The target was a bacterial DUF2190 family protein: MATNFVQEGKTLDYTASGADVASGEFVVVGILGGVAKTAIADGKTGAVCISGVFSVAKASGAVTQGAKLYWNSSNSNLTTTASGNTLVGVAAAAAASGDATVKILLNVGL

The starting binder was a nanobody (VHH), numbered sequentially along its chain: EVQLVESGGGLVQAGGSLRLSCAASGSFSDVDVQRWYRQAPGKQRELVASIDDDGNTAYVDSVKGRFTISRDNAENTLYLQMNSLKPEDTAVYYCWDKYRSSPGGGYWGQGTQVTVSS

Here is the predicted structure of the unmutated complex.
Amino acid sequence: MATNFVQEGKTLDYTASGADVASGEFVVVGILGGVAKTAIADGKTGAVCISGVFSVAKASGAVTQGAKLYWNSSNSNLTTTASGNTLVGVAAAAAASGDATVKILLNVGL
Amino acid sequence: EVQLVESGGGLVQAGGSLRLSCAASGSFSDVDVQRWYRQAPGKQRELVASIDDDGNTAYVDSVKGRFTISRDNAENTLYLQMNSLKPEDTAVYYCWDKYRSSPGGGYWGQGTQVTVSS
């Protein structure tokens, strides 16, 4: 057994900077999409999920299953528009144009 | 910097209606997106409705046809009209605004309690 094992890599420690992070809020950690497990006060460290399927706010427009999803930090939502946004996963299921959320499979297809 | 104050919550019987208001200190001419969220005891905060700067609205399935999000840009007030209320709608309701000039996270209100009795 390697003595350098730390964890399975389904969550990361994340330090909030500049603003509080609410429980369930989407954050970007470098190139990774993440969902805060708990509220994380500014300057504090908490766990962020970087694996799994989450319902996250989406931009208007239909999304097909398996489409690439990008985080738009300005609108705080997922979009299929790549320019100016961060690839953070793929759609786990289709979403209709009027749906408020889409299910994202985090960090797949990066 | 921006403060959001919700009002209009309360106790109502199933089938009733409530209109929530969210008064903002920021100008809605600078808004990118506005939302209502709710949080029931022991559950995660969930999105209910969203309106963007073009006026496009979106709803979660559980409230479609019953809730209407709208805003009054002259009064800097966001609304949620809630009709045909069900006990499952019992929650603290929060407004959330994201402004173009603040590229970080959005601003949260303090919340208003909605309780729907059967």

All structures and binding outcomes described here were estimated computationally, and none has been measured.

## Variant 1: R35H+A58P

R35H+A58P was predicted to be unfavorable for binding. Neither the starting design nor this variant could be placed reliably on the target, so no contact explained the effect of these CDR1 and CDR2 mutations. The starting design remained the current lead.

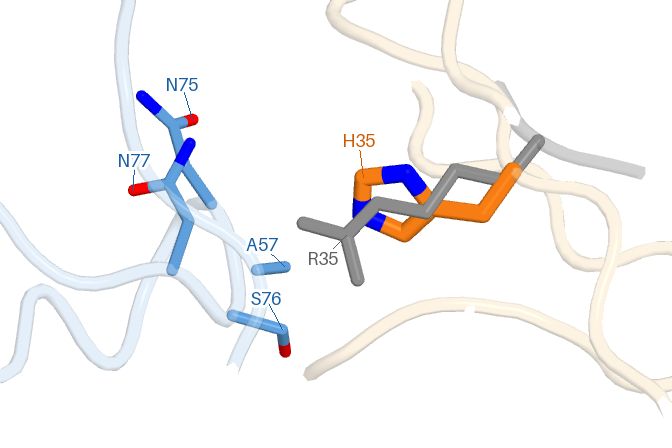
R35H near target A57, N75, S76 and N77, with the old side chain in gray, the new one in orange and target residues in blue. Here and below, any dashes link polar atoms that lie close in one sampled model; the text goes by what most predictions agree on, which may be fewer bonds.

## Variant 2: R35K+Y59L

In silico, R35K+Y59L lowered affinity for the target. Lysine preserved the positive charge in CDR1, while leucine replaced an aromatic ring in CDR2. The binding mode remained uncertain, leaving the decline unexplained, and neither mutation was kept.

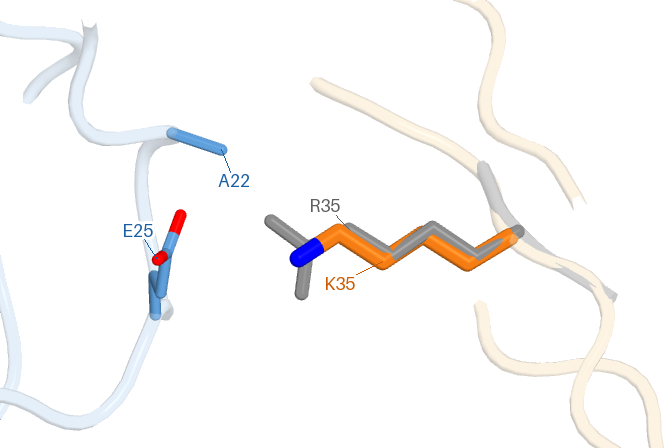
R35K near target A22 and E25, with the old binder laid onto the new pose.

## Variant 3: G104P

With G104P in place, the binder was expected to bind the target less well. Proline restricts a backbone that glycine leaves flexible, but with no dependable model of either complex, this CDR3 change could not be tied to any contact. It was not retained.

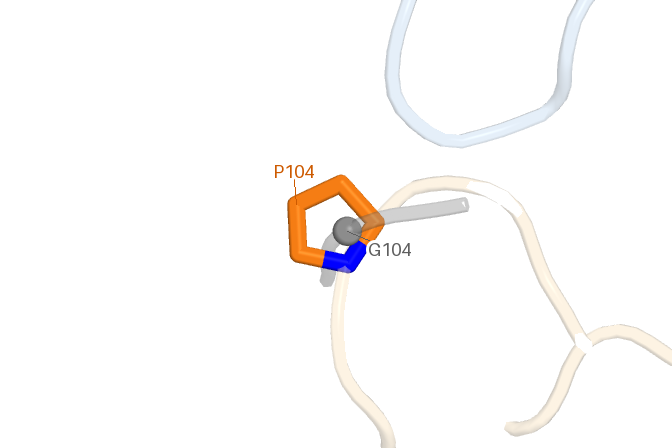
G104P, with the old binder laid onto the new pose and no target residue close enough to be drawn.

## Variant 4: D32K+Y59R

D32K+Y59R was predicted to be highly favorable for binding. A defined interface now appeared, in which K32 in CDR1 hydrogen-bonded to target N75 and R59 in CDR2 formed backbone-to-backbone hydrogen bonds with target G98 and A100. The mutations thus engaged separate loops of the target. Both also made the binder more positive, which may have suited a target carrying net negative charge, although their contributions could not be separated. This variant became the current lead.

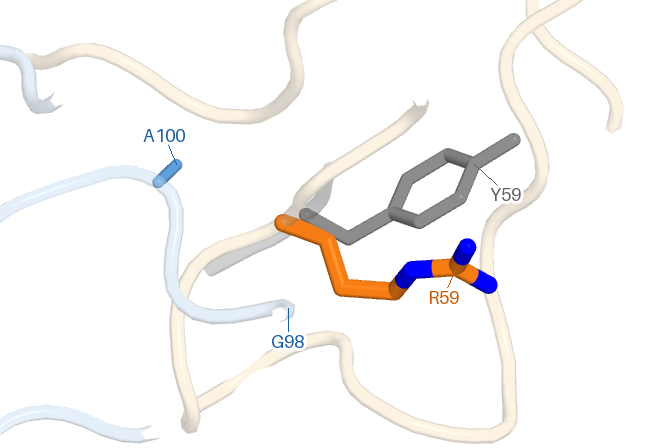
Y59R beside target G98 and A100.

## Variant 5: D53S

In silico, D53S reduced affinity for the target. Neither aspartate nor serine at this CDR2 position made a persistent contact with it, but binder A58 lost its packing against target G98. The aspartate may therefore have acted indirectly, by supporting the shape of CDR2, and it was kept.

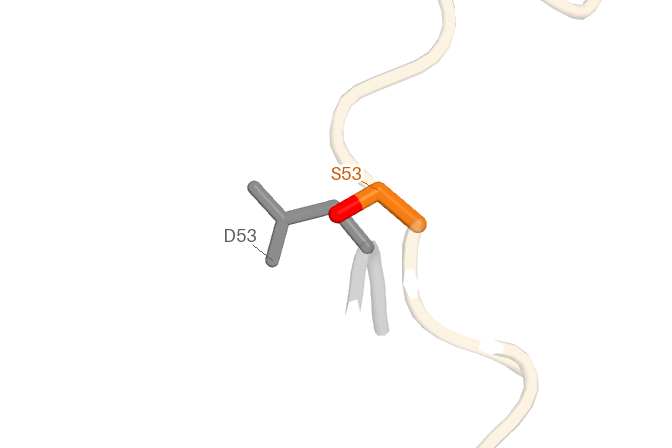
D53S, with no target residue close enough to be drawn.

## Variant 6: K32R+V33Y

The binder carrying K32R+V33Y was expected to bind much less well. In CDR1, R32 rested against target S74 in place of the lysine's hydrogen bond to N75. Y33 packed on target N75, as valine had, and added a hydrogen bond to N77, while binder A58 lost contact with target G98. The larger side chains may have shifted the binder at the expense of CDR2. The current lead was unchanged.

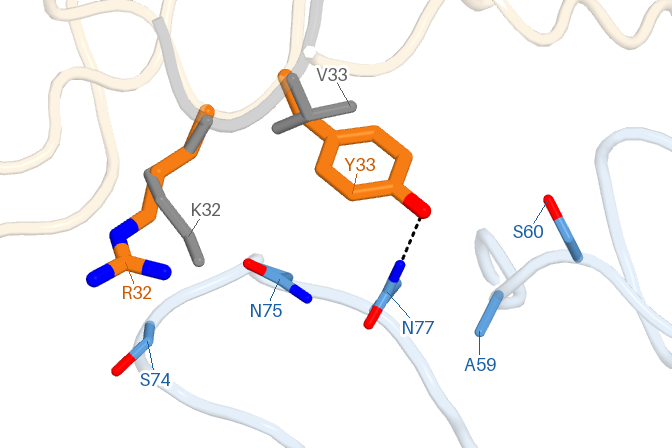
K32R and V33Y with target A59, S60, S74, N75 and N77.

## Variant 7: S50D+K98F

S50D+K98F was predicted to be strongly unfavorable for binding. In the current lead, S50 in CDR2 only grazed target A100, whereas K98 in CDR3 packed on target S74 and hydrogen-bonded to S76 and the backbone of S73. Phenylalanine could not donate those bonds, and aspartate placed a charge near a nonpolar side chain. Either could have caused the accompanying loss of a reliable pose, and both were discarded.

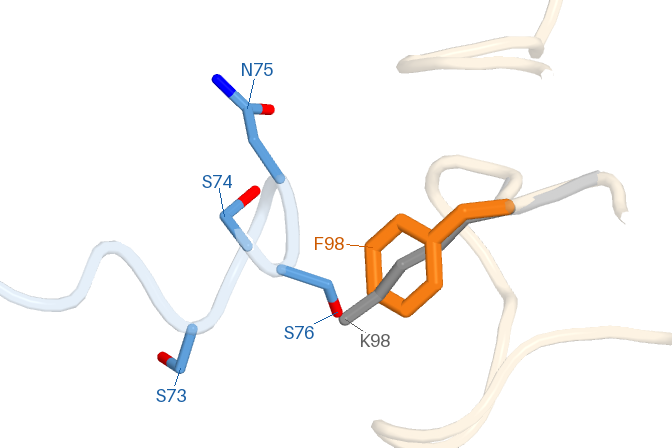
K98F near target S73, S74, N75 and S76, with the variant laid onto the earlier design's pose.

## Variant 8: A58V+G105E

In silico, A58V+G105E left affinity essentially unaltered. Binder A58 had packed on target G98 and A100, and valine extended this patch to S60 and D99. In CDR3, E105 packed on target A19 but brought a negative charge close to E25, which glycine had only brushed. Framework residue L47 also lost contact with target T101. Gains and losses may have cancelled, and the pair was not adopted.

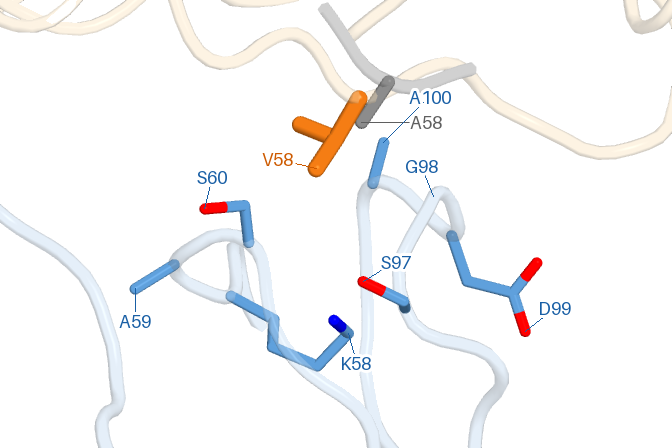
A58V with target K58, A59, S60 and S97 to A100.

## Variant 9: R35A+N56H

With R35A+N56H in place, the binder was expected to bind far more weakly. R35 had hydrogen-bonded to the backbone of target N75 and S76, an interaction well suited to arginine's long reach and guanidinium donors, whereas alanine made no lasting contact. In CDR2, H56 packed on target S60 just as asparagine had. The lost arginine bonds were the likelier cause, although R35A was not tested alone. The current lead stood.

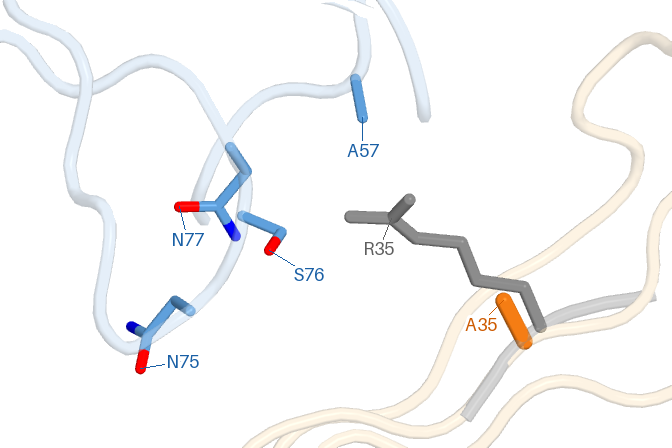
R35A near target A57, N75, S76 and N77.

## Variant 10: A58Q

A58Q was predicted to be neutral for binding. Glutamine kept alanine's packing on target G98 and A100, extended it to D99, and hydrogen-bonded to the backbone of target K58, A59, S97 and D99. The cost of desolvating and ordering a flexible polar side chain may have offset these new bonds. Alanine was retained.

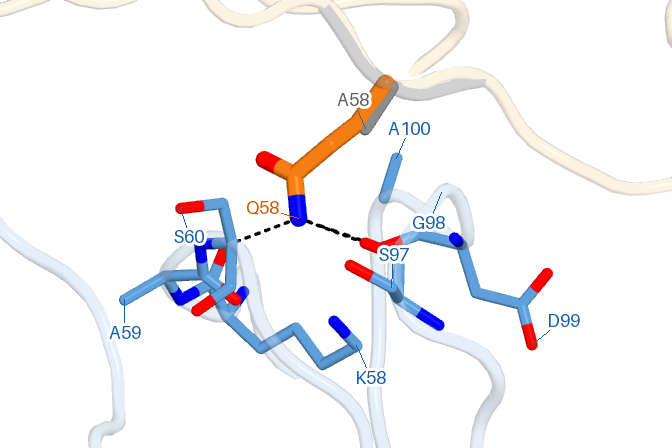
A58Q with target K58, A59, S60 and S97 to A100.

## Variant 11: S50H+K98P

In silico, S50H+K98P sharply lowered affinity, and the complex could no longer be modelled with confidence. Proline removed the amine with which binder K98 could bond to target S73 and S76, and it also constrained the CDR3 backbone. Histidine added bulk where binder S50 had lain at the edge of target A100. The two effects were confounded, and neither mutation was carried forward.

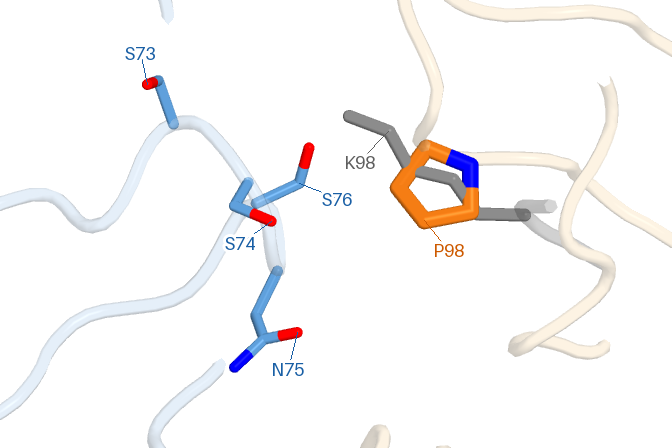
K98P near target S73, S74, N75 and S76.

## Variant 12: V33G

The binder carrying V33G was expected to bind the target better. Valine had packed on target N75, whereas glycine made no regular contact, so the gain did not come from a new interaction at this position. Removing the side chain may have let CDR1 settle more easily against the target, a reading consistent with the poor result of the variant containing V33Y. This variant became the current lead.

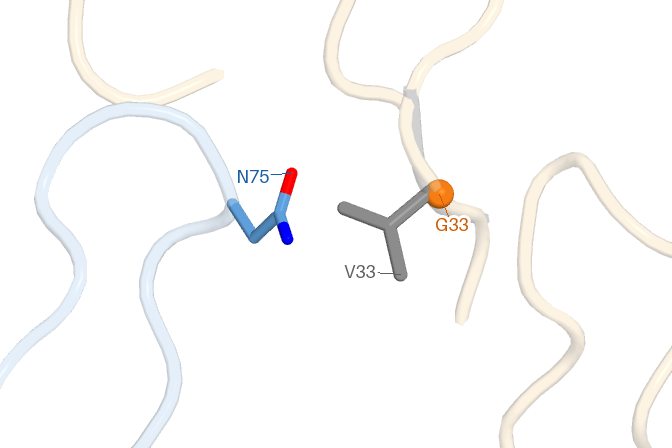
V33G beside target N75.

## Variant 13: G104P

G104P, now made in the lead containing D32K, V33G and Y59R, was predicted to be favorable for binding. Glycine had made no sustained contact, but the backbone of P104 hydrogen-bonded to target S76. Since proline has no amide hydrogen, its carbonyl was presumably the acceptor, and its ring may have held CDR3 in a suitable shape. The same mutation had fared worse in the starting design, suggesting that its benefit depended on an established interface. This variant became the current lead.

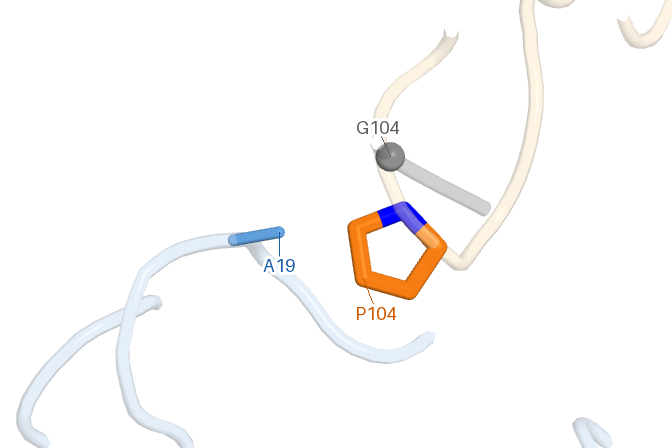
G104P near target A19.

## Variant 14: K32N+R59Y

In silico, K32N+R59Y greatly reduced affinity. Binder K32 by now made only glancing contact with target S74 and N75, whereas asparagine bonded to the S74 backbone and packed on N75. Y59 preserved the main-chain pairing with target G98 and A100 but lacked arginine's additional hydrogen bond to the G98 backbone. The contacts of binder N56 with target S60 and of binder P104 with target S76 also disappeared. These losses, perhaps together with the reduced positive charge, appeared to outweigh the local gain, and the variant was set aside.

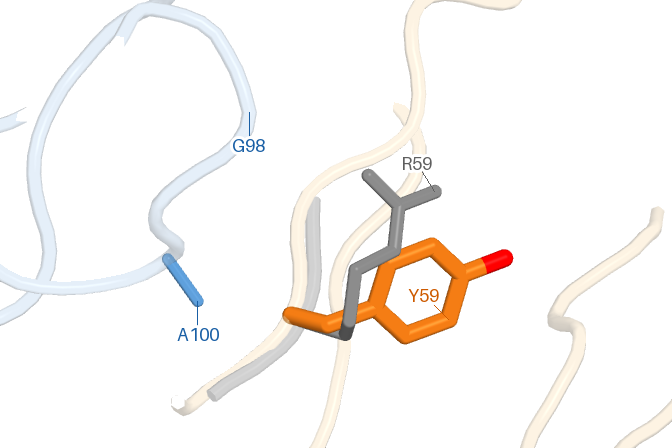
R59Y beside target G98 and A100.

## Variant 15: K98Y+P104W

With K98Y+P104W in place, the binder was expected to bind much more poorly, and its position on the target became uncertain. Binder K98 had bonded to target S73 and S76, and binder P104 to target S76. Large aromatic rings at both CDR3 positions probably fitted this small, polar patch badly, though neither could be blamed individually. Lysine and proline were kept.

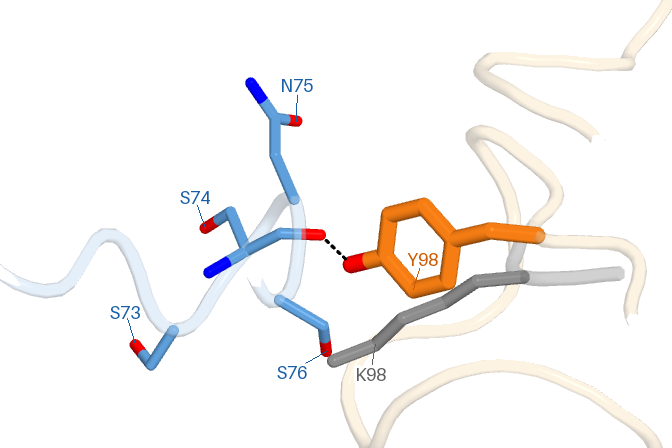
K98Y near target S73, S74, N75 and S76.

## Variant 16: R35D+A58S

R35D+A58S was predicted to be highly unfavorable for binding and yielded no well-defined complex. Aspartate could not replace binder R35 as a donor to the backbone of target N75 and S76, and its charge would tend to repel the carbonyl oxygens there. Serine added a hydroxyl where binder A58 had packed on target G98 and A100. The charge reversal seemed the more disruptive change, but it was not isolated. The current lead was retained.

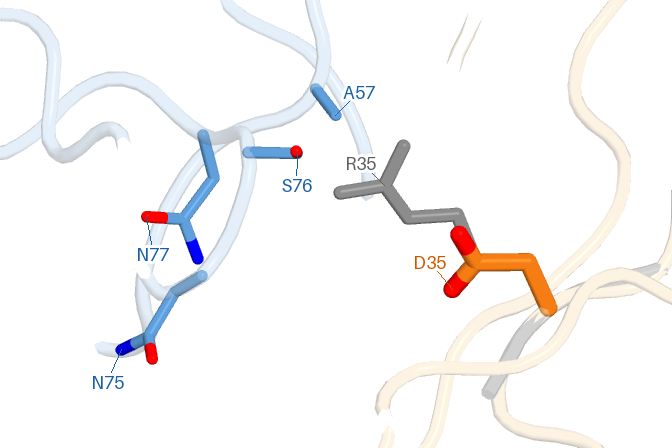
R35D near target A57, N75, S76 and N77, with the variant laid onto the earlier design's pose.

## Variant 17: R35V+P104L

In silico, R35V+P104L lowered affinity substantially, again leaving no trustworthy pose. Valine's side chain could not supply arginine's hydrogen bonds to target N75 and S76. Leucine removed the ring that may have positioned the CDR3 backbone against target S76. Both mutations therefore probably disturbed the same part of the interface, and neither was adopted.

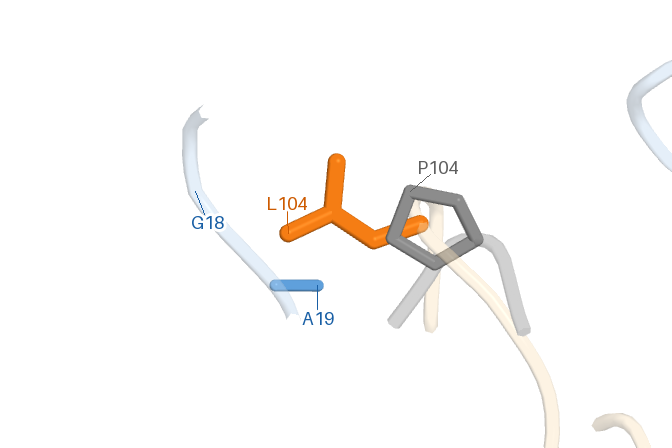
P104L near target G18 and A19, with the variant laid onto the earlier design's pose.

## Variant 18: A58T

The binder carrying A58T was expected to bind far less well. Threonine added packing on target S60 and D99 to alanine's contacts with G98 and A100, while binder N56 lost its contact with target S60. Similarly shaped valine had touched the same residues without a net penalty, albeit alongside G105E and in an earlier lead. An unsatisfied hydroxyl or the displacement of N56 may have mattered, but the contacts did not fully explain the size of the decline. Alanine was kept.

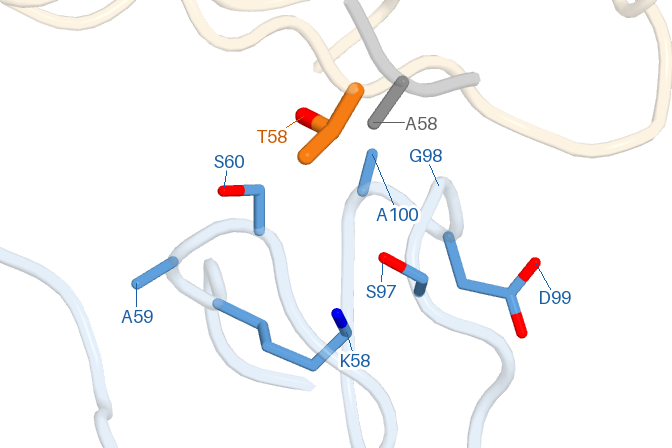
A58T with target K58, A59, S60 and S97 to A100.

## Variant 19: K32T+R59I

K32T+R59I was predicted to be strongly unfavorable for binding. T32 gained a hydrogen bond to the backbone of target S74, which lysine had only skimmed. I59, however, lost arginine's hydrogen bonds and made just marginal contact with target G98 and A100, and binder A58 no longer packed on target G98. Loosening of CDR2 from this loop was a plausible cause, although the CDR1 mutation may have contributed. The current lead was unchanged.

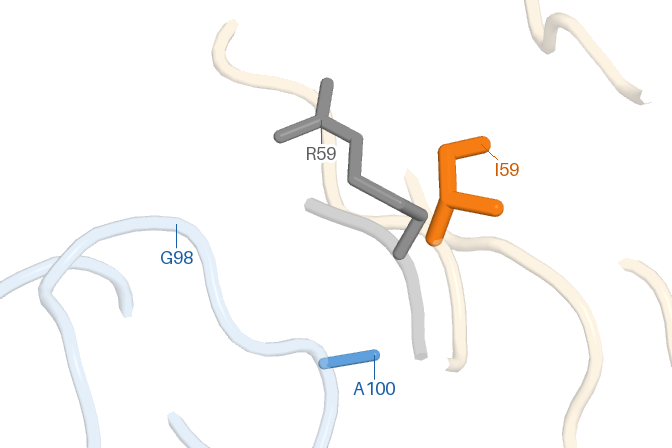
R59I beside target G98 and A100.

## The final design and the target's preferences

The best design was variant 13, which carried D32K+V33G+Y59R+G104P, had a confidently modelled interface and was predicted to bind far better than the starting nanobody.

Its sequence was: EVQLVESGGGLVQAGGSLRLSCAASGSFSDVKGQRWYRQAPGKQRELVASIDDDGNTARVDSVKGRFTISRDNAENTLYLQMNSLKPEDTAVYYCWDKYRSSPPGGYWGQGTQVTVSS

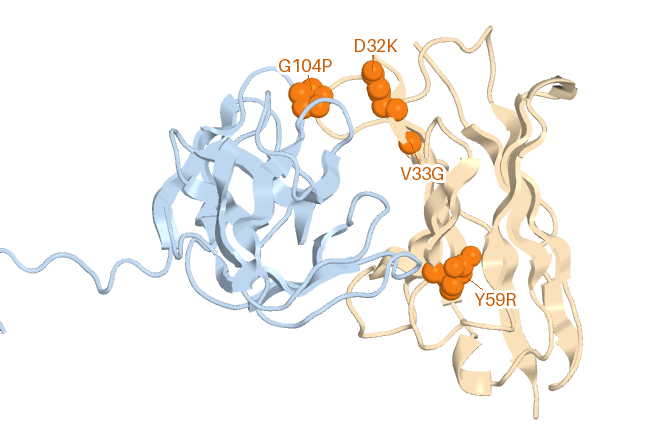
The final complex, with the target in pale blue, the binder in pale orange and the side chains that differ from the start as orange spheres.

The predictions favored a binder that engaged two patches of the target, largely through the target's backbone. At the polar patch from S73 to S76, they favored long, positively charged donors at binder positions 35 and 98, where arginine and lysine made hydrogen bonds. Proline at 104 added a backbone bond to target S76, and binder W96 packed on the same residue. Nearby, glycine was preferred at binder position 33, and lysine at 32 belonged to the best design, although its own contribution was never isolated.

At the second patch, around target G98 and A100, the predictions favored arginine at binder position 59, which combined main-chain pairing with a further bond to G98. Alanine sufficed at 58, with support from binder N56 on target S60 and framework L47 on target A57, A100 and T101. Binder D61 lay near the like charge of target D99, a possible liability that went untested.

The predictions argued against threonine at 58 and against serine in place of D53, even though that aspartate had no steady target contact. Every variant that replaced R35, K98 or R59 also fared worse, as did the one that enlarged positions 32 and 33, though each of these combined two mutations. Extra contacts alone did not improve predicted binding, and the favored designs were those that kept both patches engaged.